# Nanobody mutations against an antibiotic biosynthesis monooxygenase

The target is an antibiotic biosynthesis monooxygenase from Roseobacteraceae: MNEIVIIARIVPEDGQSDLVRAAIEELAFASREEAGNKGYDVFVSPHRRSEFLIHEIWSGAQAIINHGRMSHMVRFKEAVNGKAQISVQKLAKL

The starting nanobody, numbered sequentially: QVQLQESGGGLVQPGGSLRLSCAASGFTFSDYWMSWVRQAPGEGREWVSDITPGGDRTFYADSVKGRFTIARDNVKNTLYLLMDSLKSDDTAVYYCARDDGLGGTGTDESYHWGQGTQVTVSS

Backbone model:
């Protein structure tokens, strides 16, 4: 199994965009430090719809398992729980 | 192959309780965040609850906080949802979902869901 791509979409609840953005920035910084991370890029809609997209590249399934166990994942979930809707796609690169 | 099988649903009166179970096989259960997700007729899937791989932290949608409890047994490879104080709005098919590493909602593109178990809260 080669690199795995994740697309995460995060839509903050009304009034929560700044808090959610800050939580995403902390998550991104820590995630880029993980040995199995090959890319972790955060995007926001240019039309200010308070919608974030994260494009992640991981070295394999074990890297994703390790990522899910990191303290920065728990801190992220604590910060945004009840304050954002999160959807995730796991993709294989062609 | 990853298999998730939900059970324990049924018909219950408002204010009643149910316990859902999800038997997991085909993967190392204790490596993954697990989620409950529900879908009411004619609606999209709604995230209900998450639990960390070790079971030490739990997270809930506001609509179920204080009424529902997620738990896991990593020896038996089973996920649970204890539902108390049920309301008609809780009527849905409940799905167990494996979360592939982000701690997300499990509502989109989490491709490992079971067949679901129906919960009906009849007034």
């Amino acid at each position: 199994m080669n690199e795995i791509v994740i697309i995460a979409r995060i839509v903050p609840e009304d009034g929560q965009s700044d808090l959610v953005r800050a939580a995403i920035e902390e998550l991104a910084f820590a995630s880029r430090e993980e040995a199995g991370n090959k890319g972790y890029d955060v995007f926001v809609s240019p039309h200010r719809r308070s919608e974030f997209l994260i494009h992640e590249i991981w070295s394999g399934a074990q890297a994703i398992i390790n990522h899910g166990r990191m303290s920065h994942m728990v801190r992220f979930k604590e910060a945004v729980n009840g304050k954002a809707q999160i959807s995730v796609q796991k993709l294989a690169k062609l | 192959q990853v298999q998730l099988q939900e059970s324990g649903g049924g018909l219950v009166q408002p204010g009643g309780s149910l316990r859902l179970s999800c038997a997991a096989s085909g993967f190392t259960f204790s490596d993954y965040w697990m989620s409950w997700v529900r879908q009411a007729p004619g609606e999209g899937r709604e995230w209900v609850s998450d639990i960390t791989p070790g079971g030490d932290r739990t997270f809930y949608a506001d609509s179920v906080k204080g009424r529902f409890t997620i738990a896991r047994d990593n020896v038996k490879n089973t996920l649970y949802l204890l539902m108390d104080s049920l309301k008609s709005d809780d009527t849905a098919v409940y799905y167990c979902a494996r979360d592939d590493g982000l701690g997300g909602t499990g509502t989109d593109e989490s491709y490992h869901w079971g067949q679901g178990t129906q919960v009906t809260v009849s007034s």

Every structure and effect on binding here is computed, not measured.

## Round 1: Phe32, Gln33, Phe108

Does the binder bind more tightly with phenylalanine in place of Tyr32, glutamine in place of Trp33 and phenylalanine in place of Asp108?

Prediction: No, far less tightly, and it cannot be placed reliably. Trp33 normally lies against target Gly68 and Lys77, so losing its broad ring may contribute.

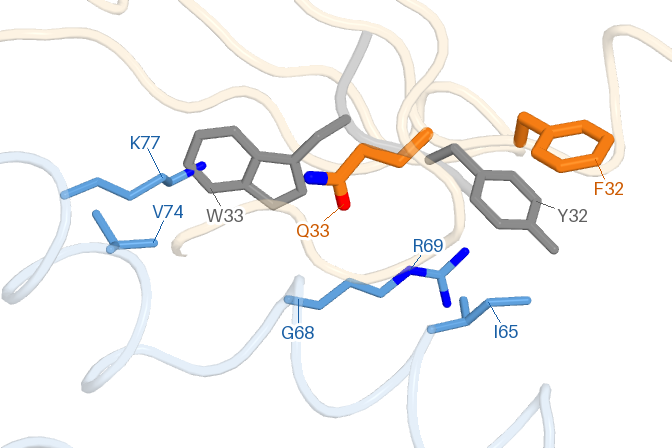
Mutations to Gln33 and Phe32 near target Ile65, Gly68 and Lys77, with old side chains gray, new ones orange and target residues blue. These views use one predicted model apiece and draw its polar contacts as dashes; the text goes by what most predictions agree on, which may be fewer bonds.

## Round 2: Val57, Thr101, Val110

Do valine in place of Arg57, threonine in place of Gly101 and valine in place of Ser110 improve or worsen binding?

Prediction: They worsen it greatly, leaving no dependable arrangement. One possible cause is that valine cannot reproduce Arg57's salt bridge to target Glu78.

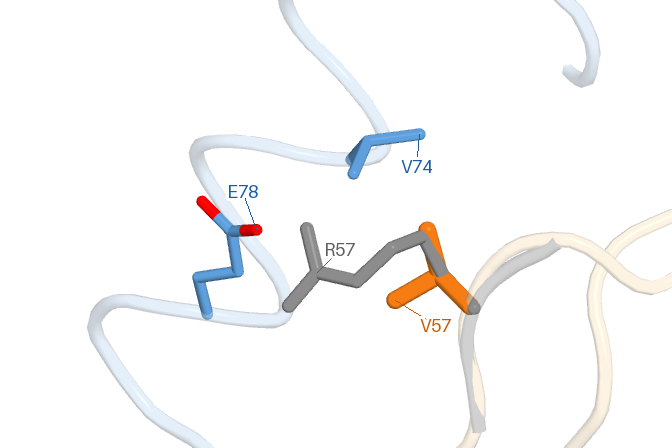
The Val57 mutation, overlaid on the baseline pose, beside target Val74 and Glu78.

## Round 3: Ile101, Ile102, Ser108

With isoleucine in place of both Gly101 and Leu102, and serine in place of Asp108, does the binder still hold on as well?

Prediction: Yes, about as well, so the baseline stays. Ile101 takes over Leu102's contact with target Val88, while Ile102 shifts to target Gly68 and Met73. Ser108 gains a hydrogen bond to the target backbone, but binder Gly103 loses one to target Lys77. These changes may cancel.

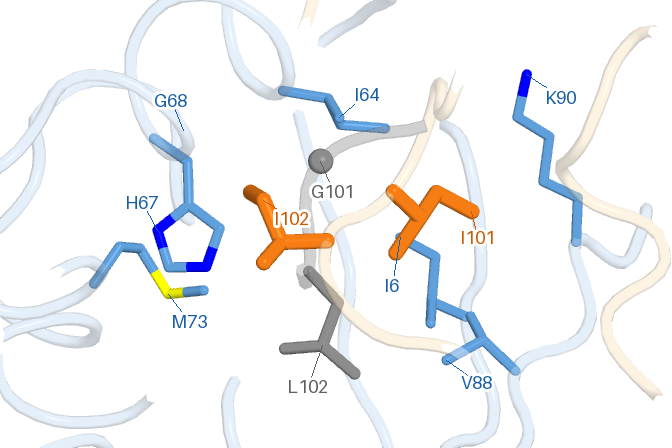
Mutations to Ile101 and Ile102 among target Ile6, Gly68, Met73 and Val88.

## Round 4: Asp33, Asn57, Gln111

Do aspartate in place of Trp33, asparagine in place of Arg57 and glutamine in place of Tyr111 tighten or loosen the modelled complex?

Prediction: They loosen it severely, and no convincing placement emerges. Binder Tyr111 has no lasting target contact, so the missing tryptophan ring and arginine charge are likelier causes.

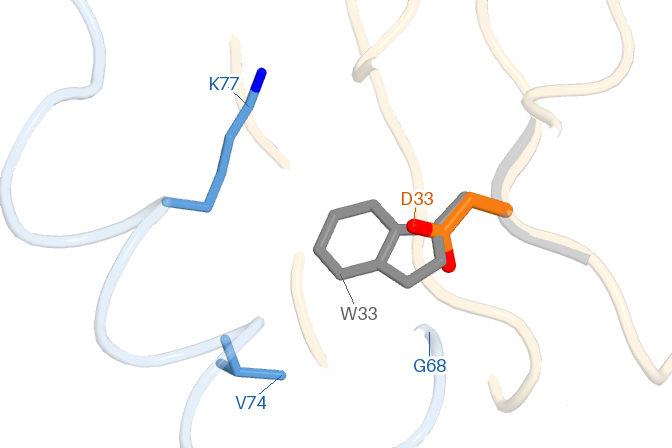
The Asp33 mutation, superimposed on the baseline pose, near target Gly68, Val74 and Lys77.

## Round 5: Tyr102, Asp109, Glu111

How do tyrosine in place of Leu102, aspartate in place of Glu109 and glutamate in place of Tyr111 alter recognition of the target?

Prediction: Recognition improves, and all three mutations enter the baseline. Where leucine rests only on target Val88, Tyr102 also reaches target Leu27, Glu56, Met73 and Phe76. Its hydroxyl hydrogen-bonds to target Tyr40, Glu56 and His67, and its backbone to target Lys77.

A ring with a polar tip seems to suit this partly oily, partly polar pocket. Neither companion mutation makes a steady contact, though this round cannot separate the three effects.

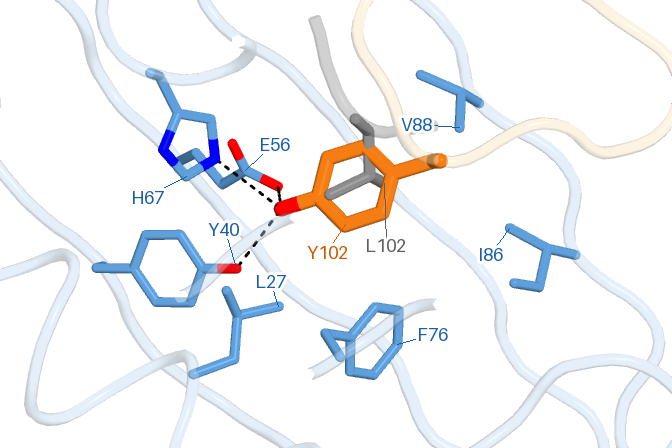
The Tyr102 mutation among target Leu27, Tyr40, Glu56, His67 and Phe76.

## Round 6: Gln31, Val57, Asp101

Is binding tighter than the baseline's with glutamine in place of Asp31, valine in place of Arg57 and aspartate in place of Gly101?

Prediction: No, it is much weaker, with no trustworthy pose. Asp31 and Arg57 form salt bridges to target Arg69 and Glu78 respectively, and removing both charges plausibly hurts.

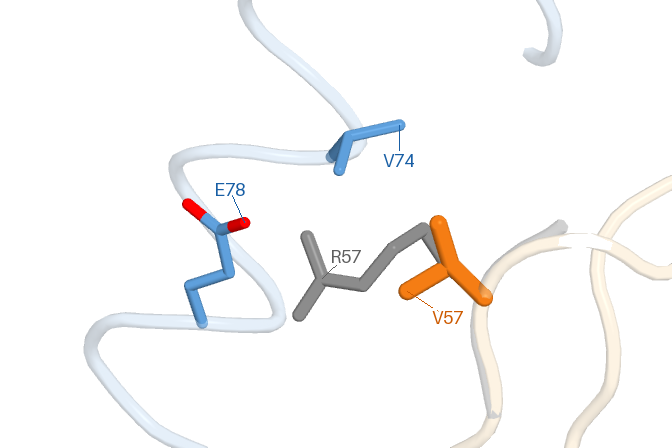
The Val57 mutation, laid onto the baseline pose, near target Val74 and Glu78.

## Round 7: Leu32, Leu53, Leu59

Does leucine in place of each of Tyr32, Pro53 and Phe59 improve or worsen binding?

Prediction: It worsens binding sharply, leaving the binder's position uncertain. In the baseline, Tyr32 leans on target Ile65, and Phe59 on target Lys77, Glu78 and Asn81. Branched leucine may substitute poorly for these flat rings.

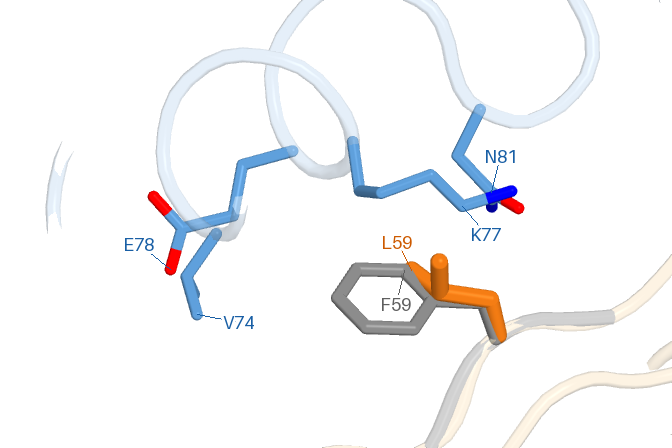
The Leu59 mutation with target Lys77, Glu78 and Asn81.

## Round 8: Ile100, Lys106, Arg108

Does the binder keep its hold with isoleucine in place of Asp100, lysine in place of Gly106 and arginine in place of Asp108?

Prediction: Yes, it holds even better and becomes the baseline. Ile100 gives up aspartate's salt bridge to target Lys90, but keeps contact with target Ile64 and adds target Ile6. Binder Thr105 gains a backbone hydrogen bond to target Val88, while Lys106 and Arg108 hardly meet the target.

Nonpolar packing may be worth more here than the salt bridge, although the binder's more positive charge could also matter.

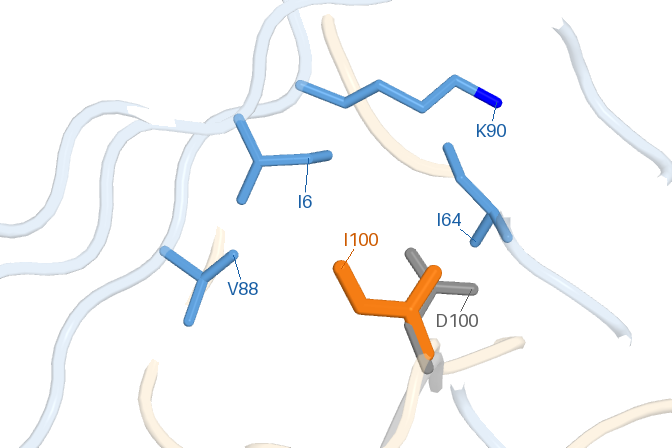
The Ile100 mutation among target Ile6, Ile64, Val88 and Lys90.

## Round 9: Arg30, His102, Ser104

Does the modelled complex tighten or loosen with arginine in place of Ser30, histidine in place of Tyr102 and serine in place of Gly104?

Prediction: It loosens. His102 keeps the hydrogen bond to target Glu56 but loses target Ala8, Leu27, Tyr40 and Phe76. New hydrogen bonds from binder Arg30 and Ser104 apparently cannot offset the shorter reach.

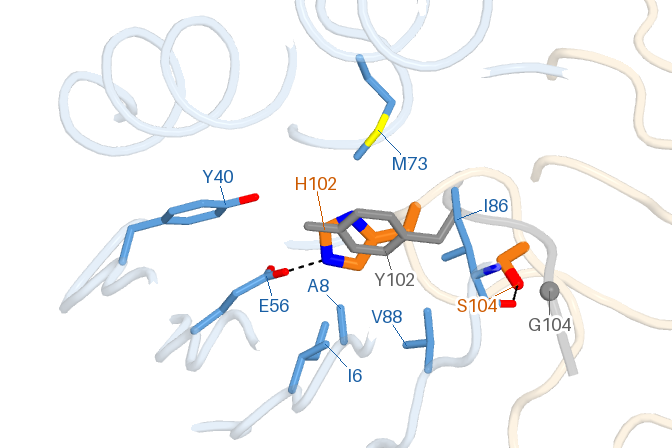
Mutations to His102 and Ser104 near target Tyr40, Glu56 and Ile86.

## Round 10: Trp31, Ile104, Met106

How does recognition change with tryptophan in place of Asp31, isoleucine in place of Gly104 and methionine in place of Lys106?

Prediction: It worsens. Trp31 still meets target Ile65 but forfeits the salt bridge to target Arg69, and binder Ile100 loses target Ile6. Both losses may count, and the other two new side chains add little contact.

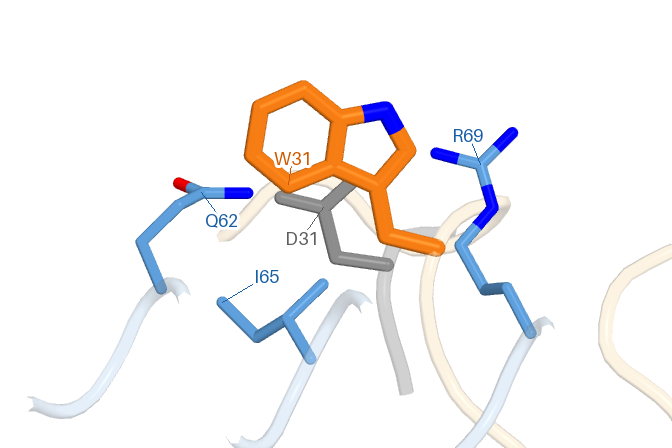
The Trp31 mutation beside target Gln62, Ile65 and Arg69.

## Round 11: Val53, Val100, Phe102

Does a variant with valine in place of both Pro53 and Ile100, and phenylalanine in place of Tyr102, bind more tightly?

Prediction: No, less tightly. Lacking a hydroxyl, Phe102 loses the hydrogen bonds to target Tyr40 and Glu56, along with much of the pocket packing. The shorter Val100 misses target Ile6. Either could explain the decline.

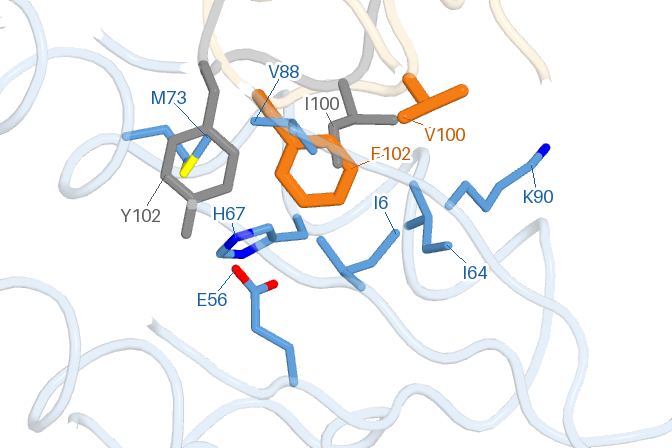
Mutations to Phe102 and Val100 near target Ile6, Glu56, Ile64 and Met73.

## Round 12: Glu57, Val100, Thr110

Is binding improved or worsened by glutamate in place of Arg57, valine in place of Ile100 and threonine in place of Ser110?

Prediction: It is greatly worsened. Glu57 puts a negative charge beside target Glu78, probably turning attraction into repulsion. Val100 again falls short of target Ile6, and binder Thr105 loses its bond to target Val88.

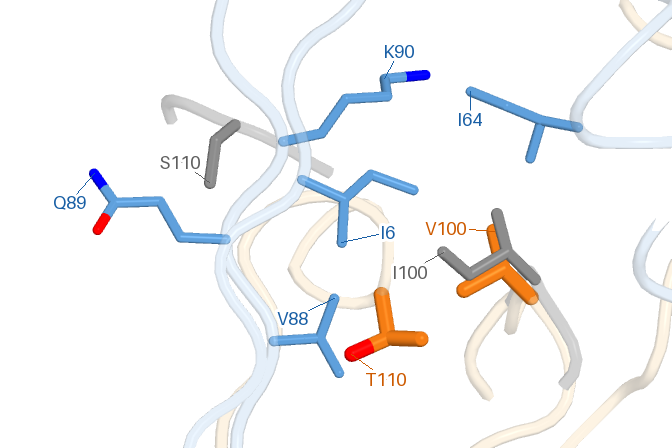
Mutations to Val100 and Thr110 with target Ile6, Ile64 and Lys90.

## Round 13: Gln57, Ala102, Leu103

With glutamine in place of Arg57, alanine in place of Tyr102 and leucine in place of Gly103, does the binder hold on as before?

Prediction: No, far less well. Ala102 vacates the pocket, Gln57 only grazes target Glu78, and Leu103 merely brushes target Ile86. A new salt bridge from binder Glu111 to target Lys90 appears too little to compensate.

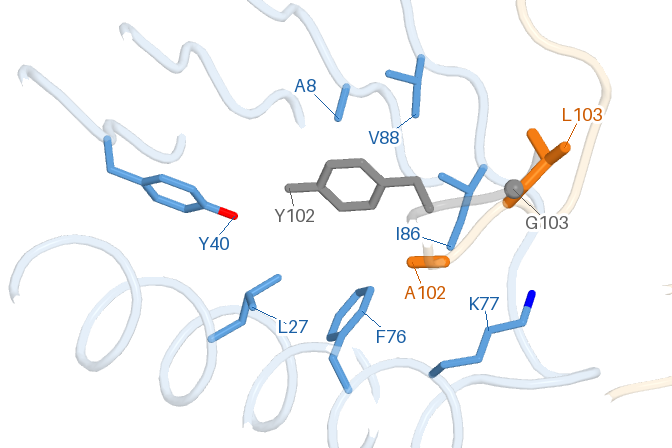
Mutations to Ala102 and Leu103 with target Leu27, Tyr40, Phe76 and Ile86.

## Round 14: Glu33, Met102, Ser107

In the model, do glutamate in place of Trp33, methionine in place of Tyr102 and serine in place of Thr107 tighten or loosen the complex?

Prediction: They loosen it drastically, and the binder finds no reliable position. Removing its two most widely connected aromatic side chains together is the likely reason.

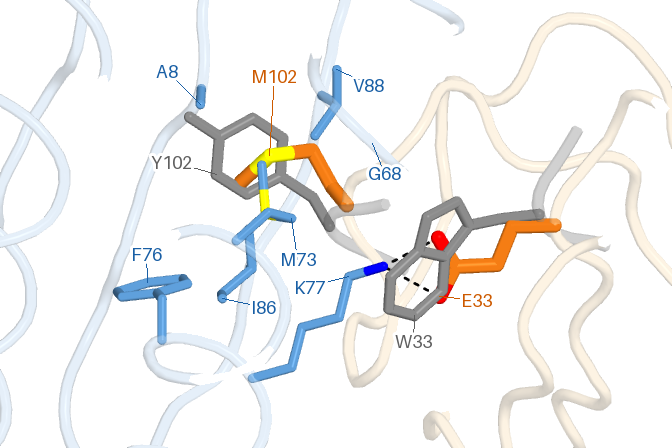
Mutations to Met102 and Glu33 with target Gly68, Met73, Phe76 and Lys77.

## Round 15: His57, Asp59, Glu110

What happens to recognition with histidine in place of Arg57, aspartate in place of Phe59 and glutamate in place of Ser110?

Prediction: It becomes far worse. His57 offers target Glu78 a hydrogen bond instead of a salt bridge. Asp59 bonds to target Asn81 but gives up phenylalanine's packing. These polar contacts seem a poor exchange for a charge and a ring.

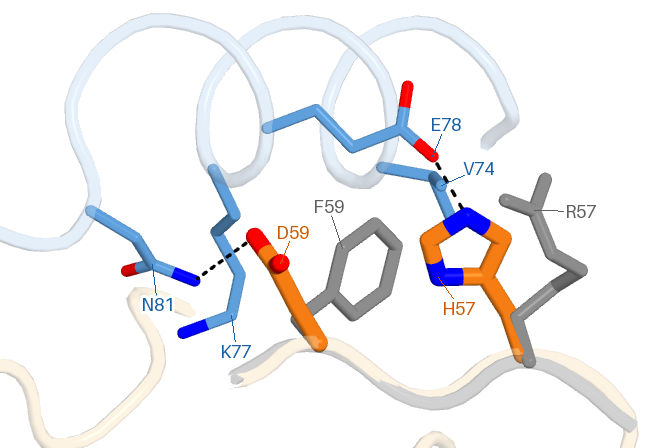
Mutations to Asp59 and His57 near target Glu78 and Asn81, with the baseline binder overlaid on the new pose.

## Round 16: Trp105, Leu107, Asp110

Do tryptophan in place of Thr105, leucine in place of Thr107 and aspartate in place of Ser110 give tighter binding?

Prediction: No, binding weakens. Trp105 rests on target Gln85, but the backbone hydrogen bonds to target Ile86 and Val88 disappear. Losing this strand pairing may outweigh Asp110's new salt bridge to target Lys90.

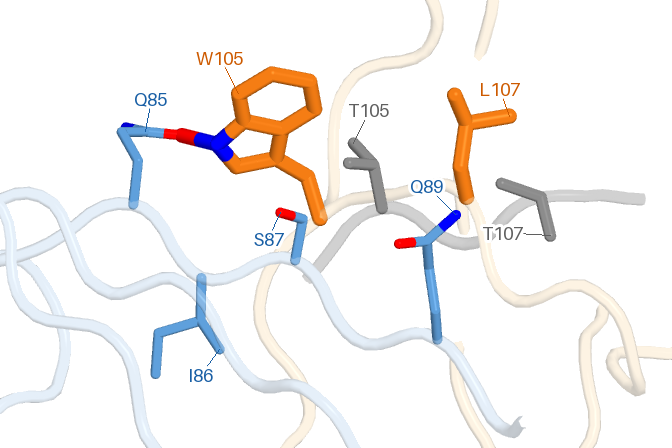
Mutations to Trp105 and Leu107 along target Gln85, Ile86, Ser87 and Gln89.

## The resulting design

The best design is the round 8 variant, carrying Ile100, Tyr102, Lys106, Arg108, Asp109 and Glu111. Its predicted binding is far better than the starting nanobody's, with moderate confidence in the modelled interface.

Its sequence: QVQLQESGGGLVQPGGSLRLSCAASGFTFSDYWMSWVRQAPGEGREWVSDITPGGDRTFYADSVKGRFTIARDNVKNTLYLLMDSLKSDDTAVYYCARDIGYGGTKTRDSEHWGQGTQVTVSS

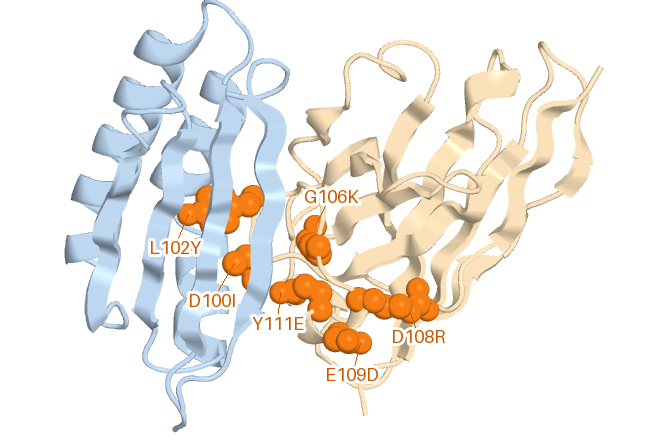
The whole final complex, with the target pale blue, the binder pale orange and mutated side chains as orange spheres.

## What does this target want from a binder?

Because mutations come in groups, preferences at single positions are inferences. In the binder's CDR3 loop, the predictions favor tyrosine at 102, filling the pocket and bonding to target Tyr40 and Glu56. They also favor a nonpolar side chain at 100 long enough to span target Ile6 and Ile64, and a backbone at Thr105 that pairs with the target strand.

Along the target's helices, they favor keeping the binder's aromatic Tyr32, Trp33 and Phe59, with binder Asp31, Asp50 and Arg57 opposite target Arg69, Lys77 and Glu78 respectively.

They disfavor shrinking binder Tyr102 or removing its hydroxyl, replacing the other interface rings, neutralising or reversing binder Arg57, and adding bulk at the expense of a salt bridge or backbone pairing.